Researcher: This site on RuvA, a subunit of the Holliday junction branch migration complex, here from Micrococcaceae, mixes greasy patches with charged side chains and exposed backbone. How does a 64-residue helical minibinder cover the first without burying the others unpaired?

The target sequence is MISSLTGEIQHIGTDNAVIQVAGVGYVFSASPNTLSALRLGSEVTVQTLLMIRDDNPVLFGFGTADEREIFETMMTVSGIGPRIALAVLSVFDPDEVRQHIDQQDDKAFTKVPGIGPKSARRIILELSGKLVPRDEPDQPSTTTSRSKEPAWKDQVQQALIGLGWNEKDALKGIANALETNPDLAESPDVSAALRATLQNLGEGQRRQRL

The starting binder is QERWRNEGFAAAYRPFKALLSELPGETAKEFYEALEDAREARTEEEFRRAMREIGDRMVEELNQ

The predicted pose of the binder on its target:
């Protein structure tokens, strides 16, 4: 019925957001992964699914049509409702879901809150053959920076601040990680840089035993 | 509007998720559950405390 909405994000809550379309604010439920990609005041297109729950319309929002397909298909599994289906999308991209099902990797699904070993095996059993790996198009080309600053520095700093470190400690951790592993300076890998910086912060904490 | 929740969480969530993919399933689940709980914080102070505990736990995990 409602397949997509294009408009301005007016509100981002714990488990929902509001998109304004032609003066009408539509509330939709979404995963933390989808919500974390939204910015207040930006214009976006949200892929949607309208469901009727106990005679009440509920709108779900997704970043892509593939995410919506995963959500719908997961809910065909006995014991998997919207909450757990959104949790799957918070942990895995759609291609990861398809790959885990294809490889019969039920242990991967136990990472998802609300999915135990029994439900994980049921997901594999019921969805094998229904969700198959697709040819993944190449990721959009990345814009390369020619700056001497590490491409990841701002992202790692903001991630550490989001994890509750103050700015001074975040910057010190980054500097120490670069001294320890100079190759990070030219790496585009945000995750590896965050790992190295966190490890460095941990060594500093161990020396402060009080 | 709770800008501190969305912006702080968004900055941490995606890079942190890549680290979580390297962990055992039960350990990763505990971190995902803690992240969900942190988003339910009612105040900025509560949120920042919950997120820092998650960060400190990850530091411990990486240094084992």
């Amino acid at each position: 019925m409602i397949s997509s909405l294009t408009g301005e994000i007016q509100h981002i809550g714990t488990d929902n957001a509001v998109i304004q379309v032609a003066g009408v604010g539509y509330v939709f439920s979404a995963s933390p992964n989808t919500l974390s990609a939204l910015r207040l005041g930006s214009e976006v297109t949200v892929q949607t699914l309208l469901m009727i729950r106990d005679d009440n319309p509920v709108l779900f929002g997704f970043g892509t049509a593939d995410e919506r397909e995963i959500f719908e298909t997961m809910m065909t599994v006995s014991g998997i409702g919207p909450r757990i289906a959104l949790a799957v999308l918070s942990v895995f991209d759609p291609d990861e879901v398809r790959q885990h099902i294809d490889q019969q990797d039920d242990k991967a699904f136990t990472k998802v809150p609300g999915i135990g070993p029994k439900s994980a095996r049921r997901i594999i059993l019921e969805l094998s053959g229904k969700l198959v790996p697709r040819d993944e198009p190449d990721q959009p080309s990345t814009t390369t920076s020619r700056s001497k600053e590490p491409a990841w520095k701002d992202q790692v700093q903001q991630a550490l601040i989001g994890l509750g470190w103050n700015e001074k400690d975040a910057l010190k951790g980054i500097a120490n990680a670069l001294e320890t592993n100079p190759d990070l300076a030219e790496s585009p890998d945000v995750s590896a840089a965050l790992r190295a910086t966190l490890q460095n912060l941990g060594e500093g904490q161990r020396r402060q035993r009080l | 509007q709770e800008r501190w929740r969305n912006e702080g969480f968004a900055a941490a969530y995606r890079p942190f998720k890549a680290l979580l993919s390297e962990l055992p399933g039960e350990t990763a689940k505990e971190f995902y559950e803690a992240l969900e709980d942190a988003r339910e914080a009612r105040t900025e102070e509560e949120f920042r405390r919950a997120m820092r505990e998650i960060g400190d736990r990850m530091v411990e995990e990486l240094n084992q």

Modeller: We can compare each variant with the incumbent, the best design so far. All structures and binding outcomes here come from prediction, not from any assay.

Researcher: Swaps are always in the binder. The first trial is A10T+E22W+A28R. A10 rests on target S36, E22 forms a salt bridge with target R195, and A28 lies against target K111. I claim the variant binds better. Agree or disagree?

Modeller: Disagree; it is predicted to bind worse. The binder shifts, T10 only grazes target Q104, and neither W22 nor R28 finds a lasting partner. Losing the salt bridge or putting arginine near a lysine could hurt, but the swaps can't be separated.

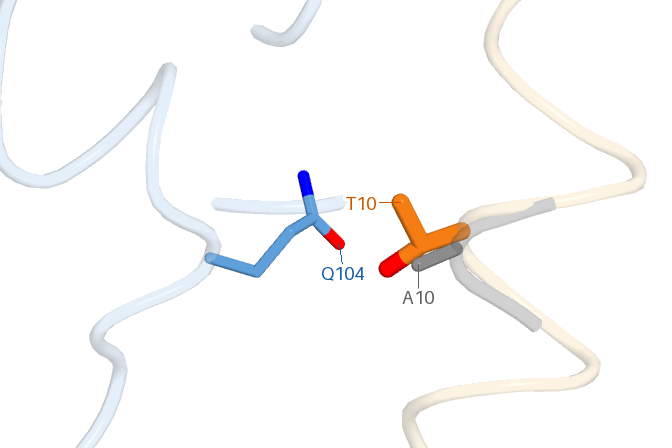
A10T near target Q104, with the old binder laid onto the new pose, the old side chain gray, the new one orange and target residues blue. These views use one predicted model apiece and draw its polar contacts as dashes; only those that persist from model to model count as bonds in the text.

Researcher: Take P15A+Y32Q+G55A. P15 sits on target A159 and V190, Y32 covers target V91 and P113, and G55 skims target L163 and W165. Does the predicted hold change?

Modeller: Yes, it falls sharply, and no reliable placement emerges. Removing two rings probably strips nonpolar surface from separate patches, though there are no contacts to confirm it.

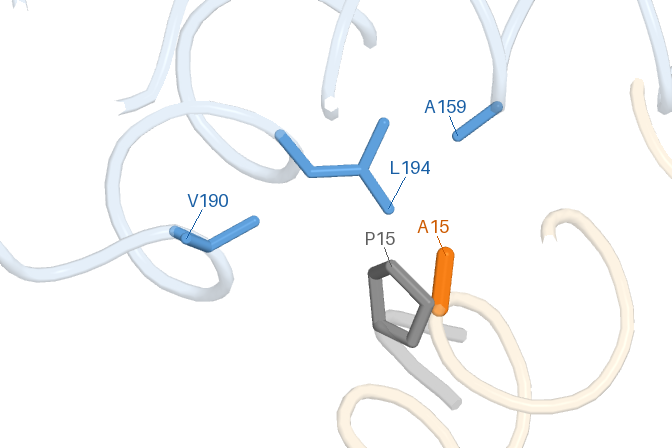
P15A laid onto the earlier design's pose, with target A159, V190 and L194.

Researcher: A18, in the first helix, hardly reaches target S191. Does A18P weaken or strengthen the grip?

Modeller: It strengthens the modelled grip and becomes the incumbent. P18 nestles against S191, while binder P15 gains a backbone hydrogen bond to that serine and contact with target L194. Proline has no amide hydrogen, so it may free a carbonyl in the preceding turn to face the target.

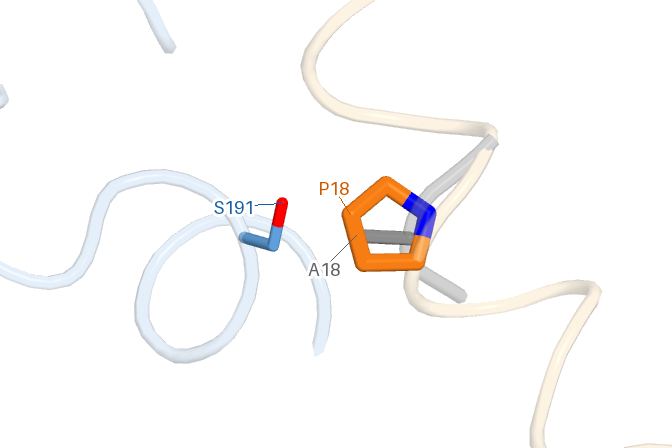
A18P beside target S191.

Researcher: R14 hydrogen-bonds to the backbone of target S36 and leans on A37. Suppose I say R14N improves binding.

Modeller: I disagree; predicted binding is weaker. N14 only brushes S36. Asparagine can donate hydrogen bonds too, but seems too short to make this one.

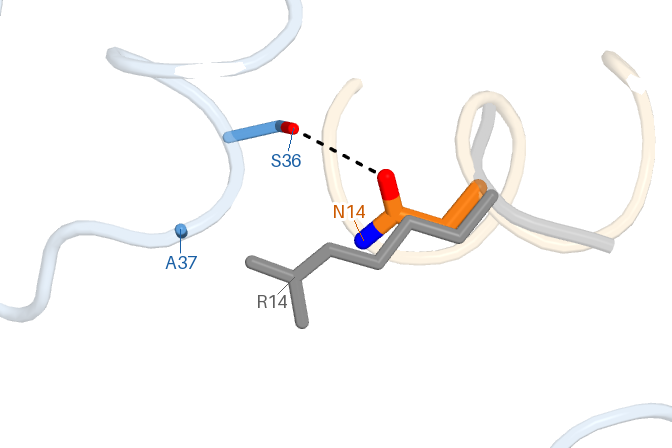
R14N with target S36 and A37.

Researcher: In the second helix, R39 hydrogen-bonds to the backbone of target G13 and T14. With R39A, does the binder hold on any differently?

Modeller: Yes, it loses much of its computed hold. A39 scarcely meets T14, and binder K17 and K29 lose their hydrogen bonds to target backbone elsewhere. That suggests position 39 helps seat the whole binder.

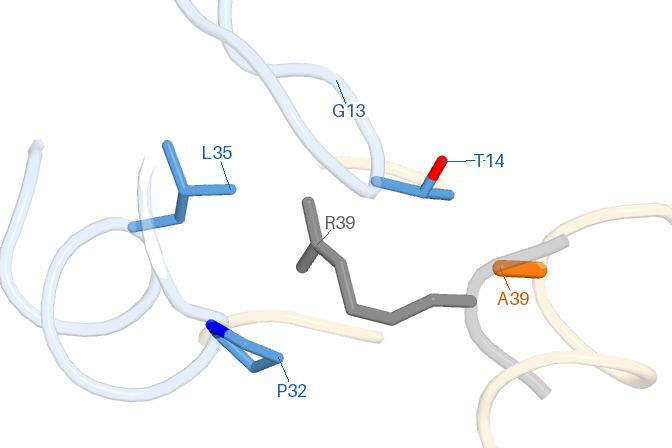
R39A with target G13, T14, P32 and L35.

Researcher: And R39Y, replacing that same arginine at the G13 and T14 backbone: weaker or stronger?

Modeller: Neither; the predicted grip is essentially unchanged, so R39 stays. Y39 lies against target T14, P32 and L35. Ring packing apparently makes up for the lost hydrogen bonds, as alanine's methyl cannot.

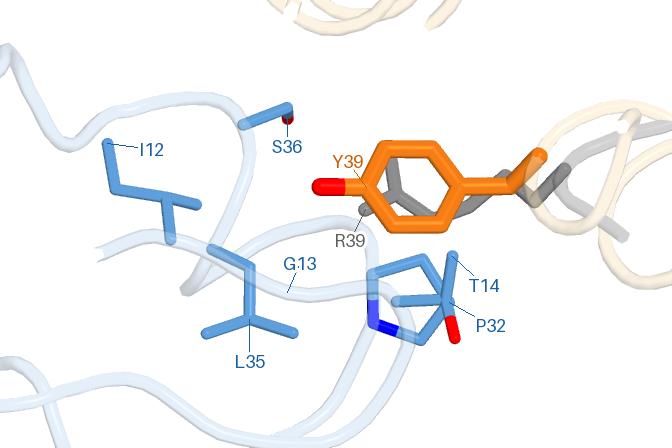
R39Y with target G13, T14, P32 and L35.

Researcher: M51, in the third helix, lies over target G162 and L163. My claim is that M51R binds better.

Modeller: Disagree; it is predicted to be far worse, with no trustworthy bound arrangement. Methionine offers this patch a flexible nonpolar chain, whereas arginine probably brings a charge that is costly to bury.

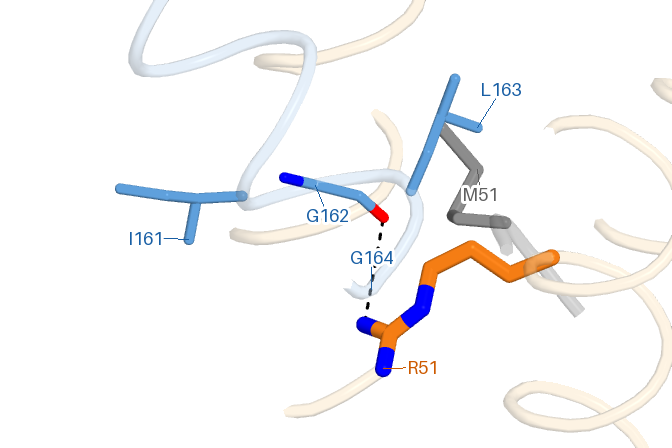
M51R with target I161, G162, L163 and G164.

Researcher: Now A10L+K17R. A10 touches target S36, while K17 hydrogen-bonds to the backbone of target S90 and rests on V91. Any change in hold?

Modeller: Yes, it is expected to hold better, and both swaps enter the incumbent. L10 reaches target P32 and L35. R17 hydrogen-bonds to target N33 and the V91 backbone, and forms salt bridges with D93 and E96. Leucine plausibly fills nonpolar space while arginine's broad head serves several partners, but neither can take sole credit.

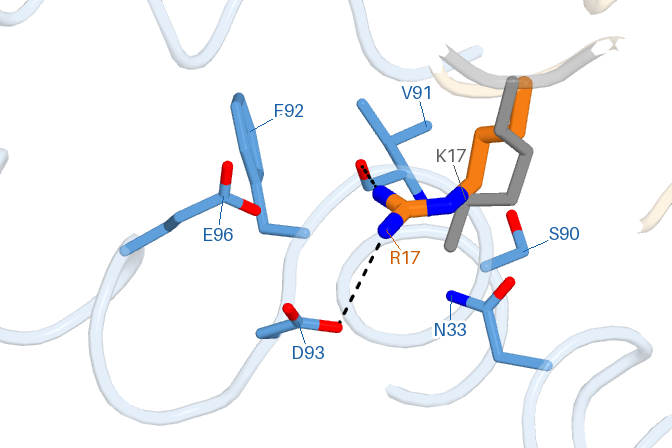
K17R with target N33, V91, D93 and E96.

Researcher: Consider L10Y+P15F+Y32R. L10 contacts target P32 and L35. P15 contacts target A159 and L194, with its backbone bonded to S191. Y32 covers target V91 and P113. Does the grip tighten or loosen?

Modeller: It loosens greatly in the prediction, leaving no dependable pose. The larger rings may crowd their sites, or the new charge may suit its nonpolar patch poorly; this trial can't say which.

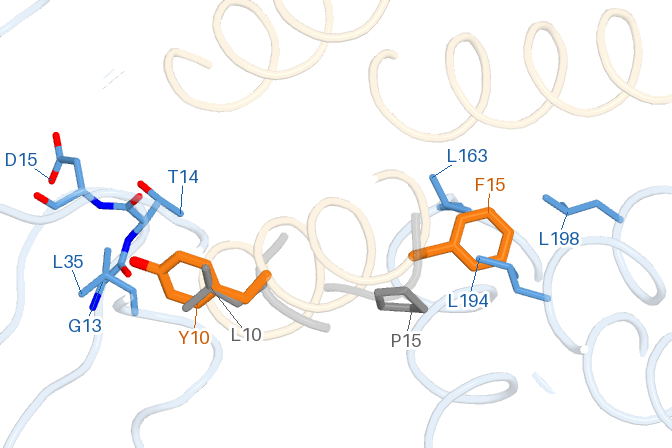
L10Y and P15F laid onto the earlier design's pose, with target T14, L35, L163 and L194.

Researcher: P15A+Y32F+R39A changes P15 and Y32, with those same contacts, plus R39, which touches target T14 and bonds to its backbone. I claim it beats the incumbent.

Modeller: Disagree; computed binding is much weaker. F32 keeps target V91 and P113, but A15 only skims its neighbours, and A39 touches T14 without the hydrogen bond. The alanines are the likelier cause, particularly as R39A alone was so costly.

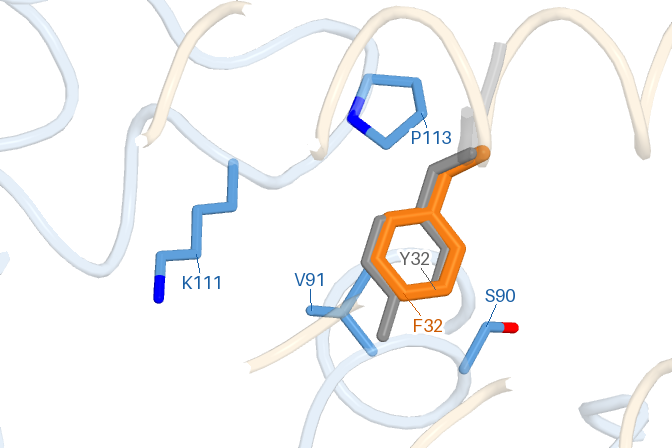
Y32F with target S90, V91, K111 and P113.

Researcher: What happens to the hold with Y32F+E36F+E60D? Y32 lies on target V91 and P113, E36 touches P113, and E60 has no regular target partner.

Modeller: The predicted hold improves, and all three are carried forward. F32 keeps tyrosine's contacts, F36 spans target S90 and P113, and D60 stays out of contact. An aromatic face probably suits the proline ring better than a carboxylate does, although no trial isolates E36F.

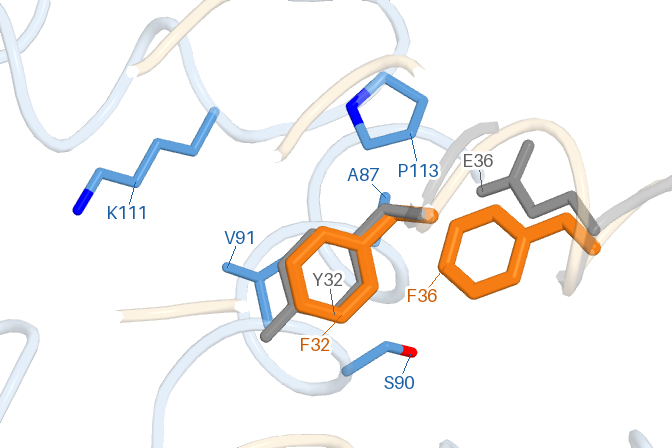
Y32F and E36F with target S90, V91 and P113.

Researcher: P15 now fits among target A159, V190 and L194, its backbone bonded to S191. Does P15A alone weaken or strengthen the grip?

Modeller: It weakens the modelled grip severely. A15 makes only glancing contacts, its hydrogen bond is gone, and binder P18 comes off S191. Proline likely both fills this hollow and shapes the backbone, which could also contribute to the earlier losses when it was replaced.

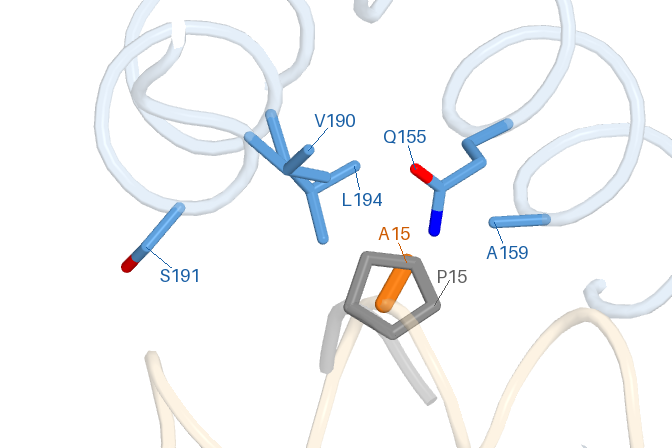
P15A with target Q155, A159, V190, S191 and L194.

Researcher: E22 pairs with target R195. E22D makes a better binder: agree or disagree?

Modeller: Disagree; predicted binding is about equal, and E22 stays. The shorter D22 has no stable contact, so this bridge seems to add little. By inference, its loss alone is unlikely to explain the first trial.

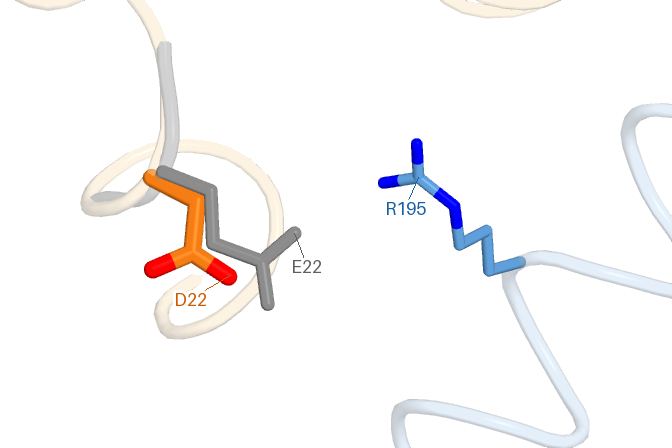
E22D near target R195.

Researcher: F16 rests against target L163 and L194. If we swap in F16L, does the hold differ?

Modeller: Not really, by the prediction, so F16 remains. L16 keeps L194 and gives up L163. A smaller hydrophobic side chain appears sufficient.

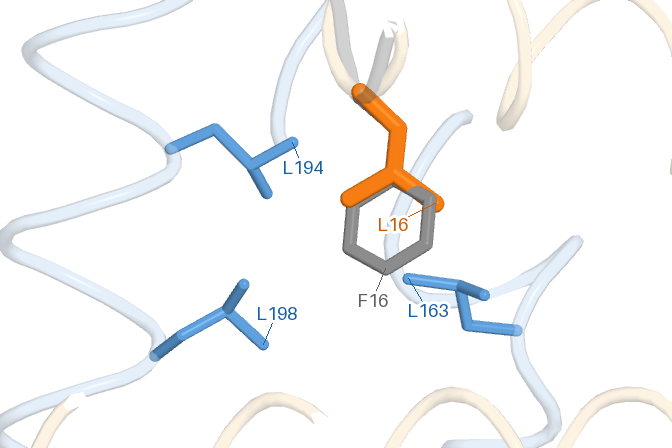
F16L with target L163, L194 and L198.

Researcher: K29 runs along target K111, V112 and P113 and hydrogen-bonds to the I115 backbone. Is the grip weaker or stronger with K29N?

Modeller: Neither; the computed grip is much the same, and K29 is kept. N29 still touches K111 and bonds instead to the backbone of target T110 and V112. This loop seems to accept a donor in more than one place.

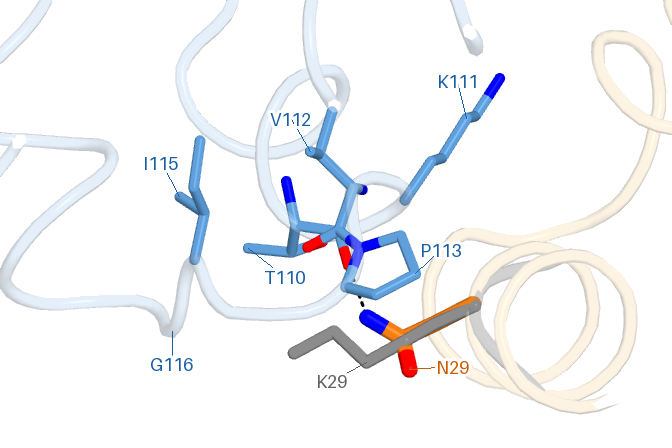
K29N with target T110, K111, V112, P113 and I115.

Researcher: G55 just grazes target L163 and W165, and V59 contacts W165 and L198. I claim G55M+V59L improves binding.

Modeller: Disagree; it is expected to bind worse. M55 reaches W165 and L198, and L59 keeps only L198, while binder A12 loses target A159 and G162. The added bulk may lever the first helix away, though either swap could be responsible.

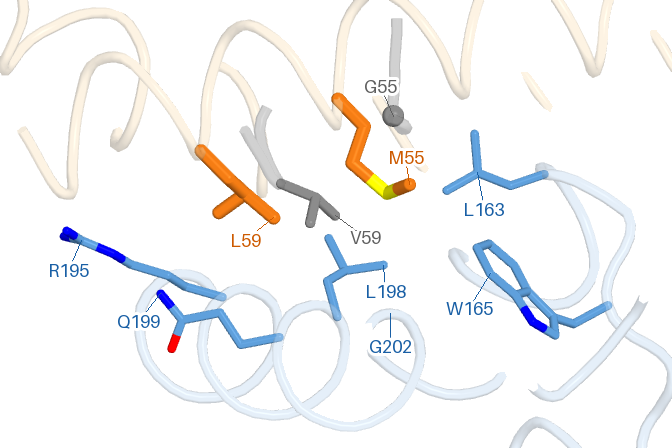
G55M and V59L with target L163, W165 and L198.

Researcher: N6 sits against target G13. Does N6A alter the hold?

Modeller: The predicted hold is about the same, so N6 stays. A6 touches G13 too, suggesting that the amide contributes little.

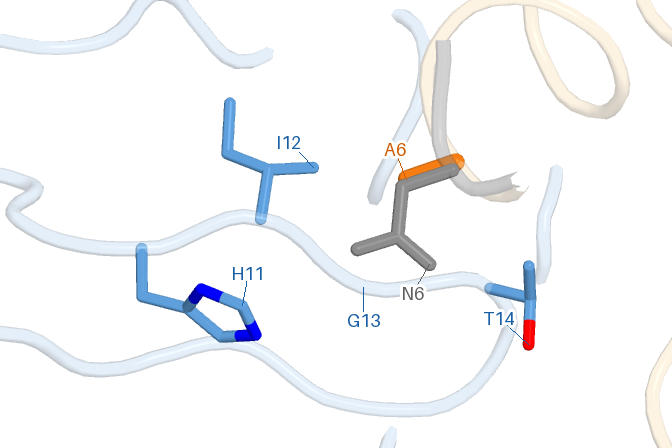
N6A with target H11, I12, G13 and T14.

Researcher: Which design is best overall?

Modeller: The one carrying A10L+K17R+A18P+Y32F+E36F+E60D. It is predicted to bind far better than the start, with a confidently modelled interface.

Its sequence is QERWRNEGFLAAYRPFRPLLSELPGETAKEFFEALFDAREARTEEEFRRAMREIGDRMVDELNQ

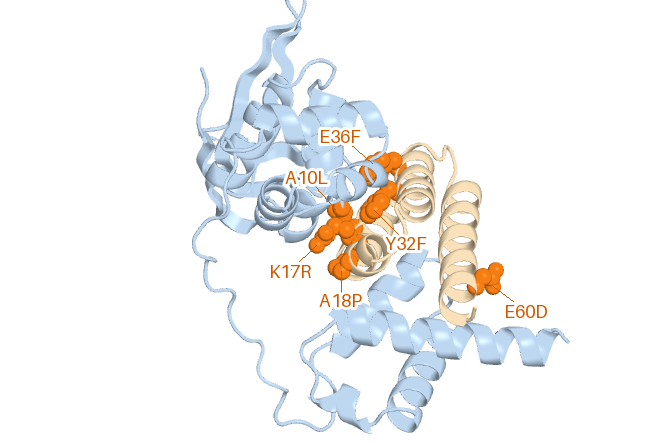
The whole final complex, with the target pale blue, the binder pale orange and side chains that differ from the start as orange spheres.

Researcher: What does this target want from a binder?

Modeller: The predictions favor proline at binder positions 15 and 18, by target S191 and its nonpolar neighbours, and methionine at 51 over target G162 and L163. They favor arginine at 14, reaching the target S36 backbone, and a large side chain at 39, either arginine for hydrogen bonds or tyrosine for packing.

With support only from combined swaps, they also favor leucine at 10 against target P32 and L35, arginine at 17 toward target V91 and E96, and phenylalanines at 32 and 36 around target P113. Binder positions 6, 16, 22 and 29 tolerate the smaller residues tried. The changes to avoid, on these predictions, are alanine at 15 or 39, asparagine at 14, arginine at 51, and enlarging 55 and 59 together.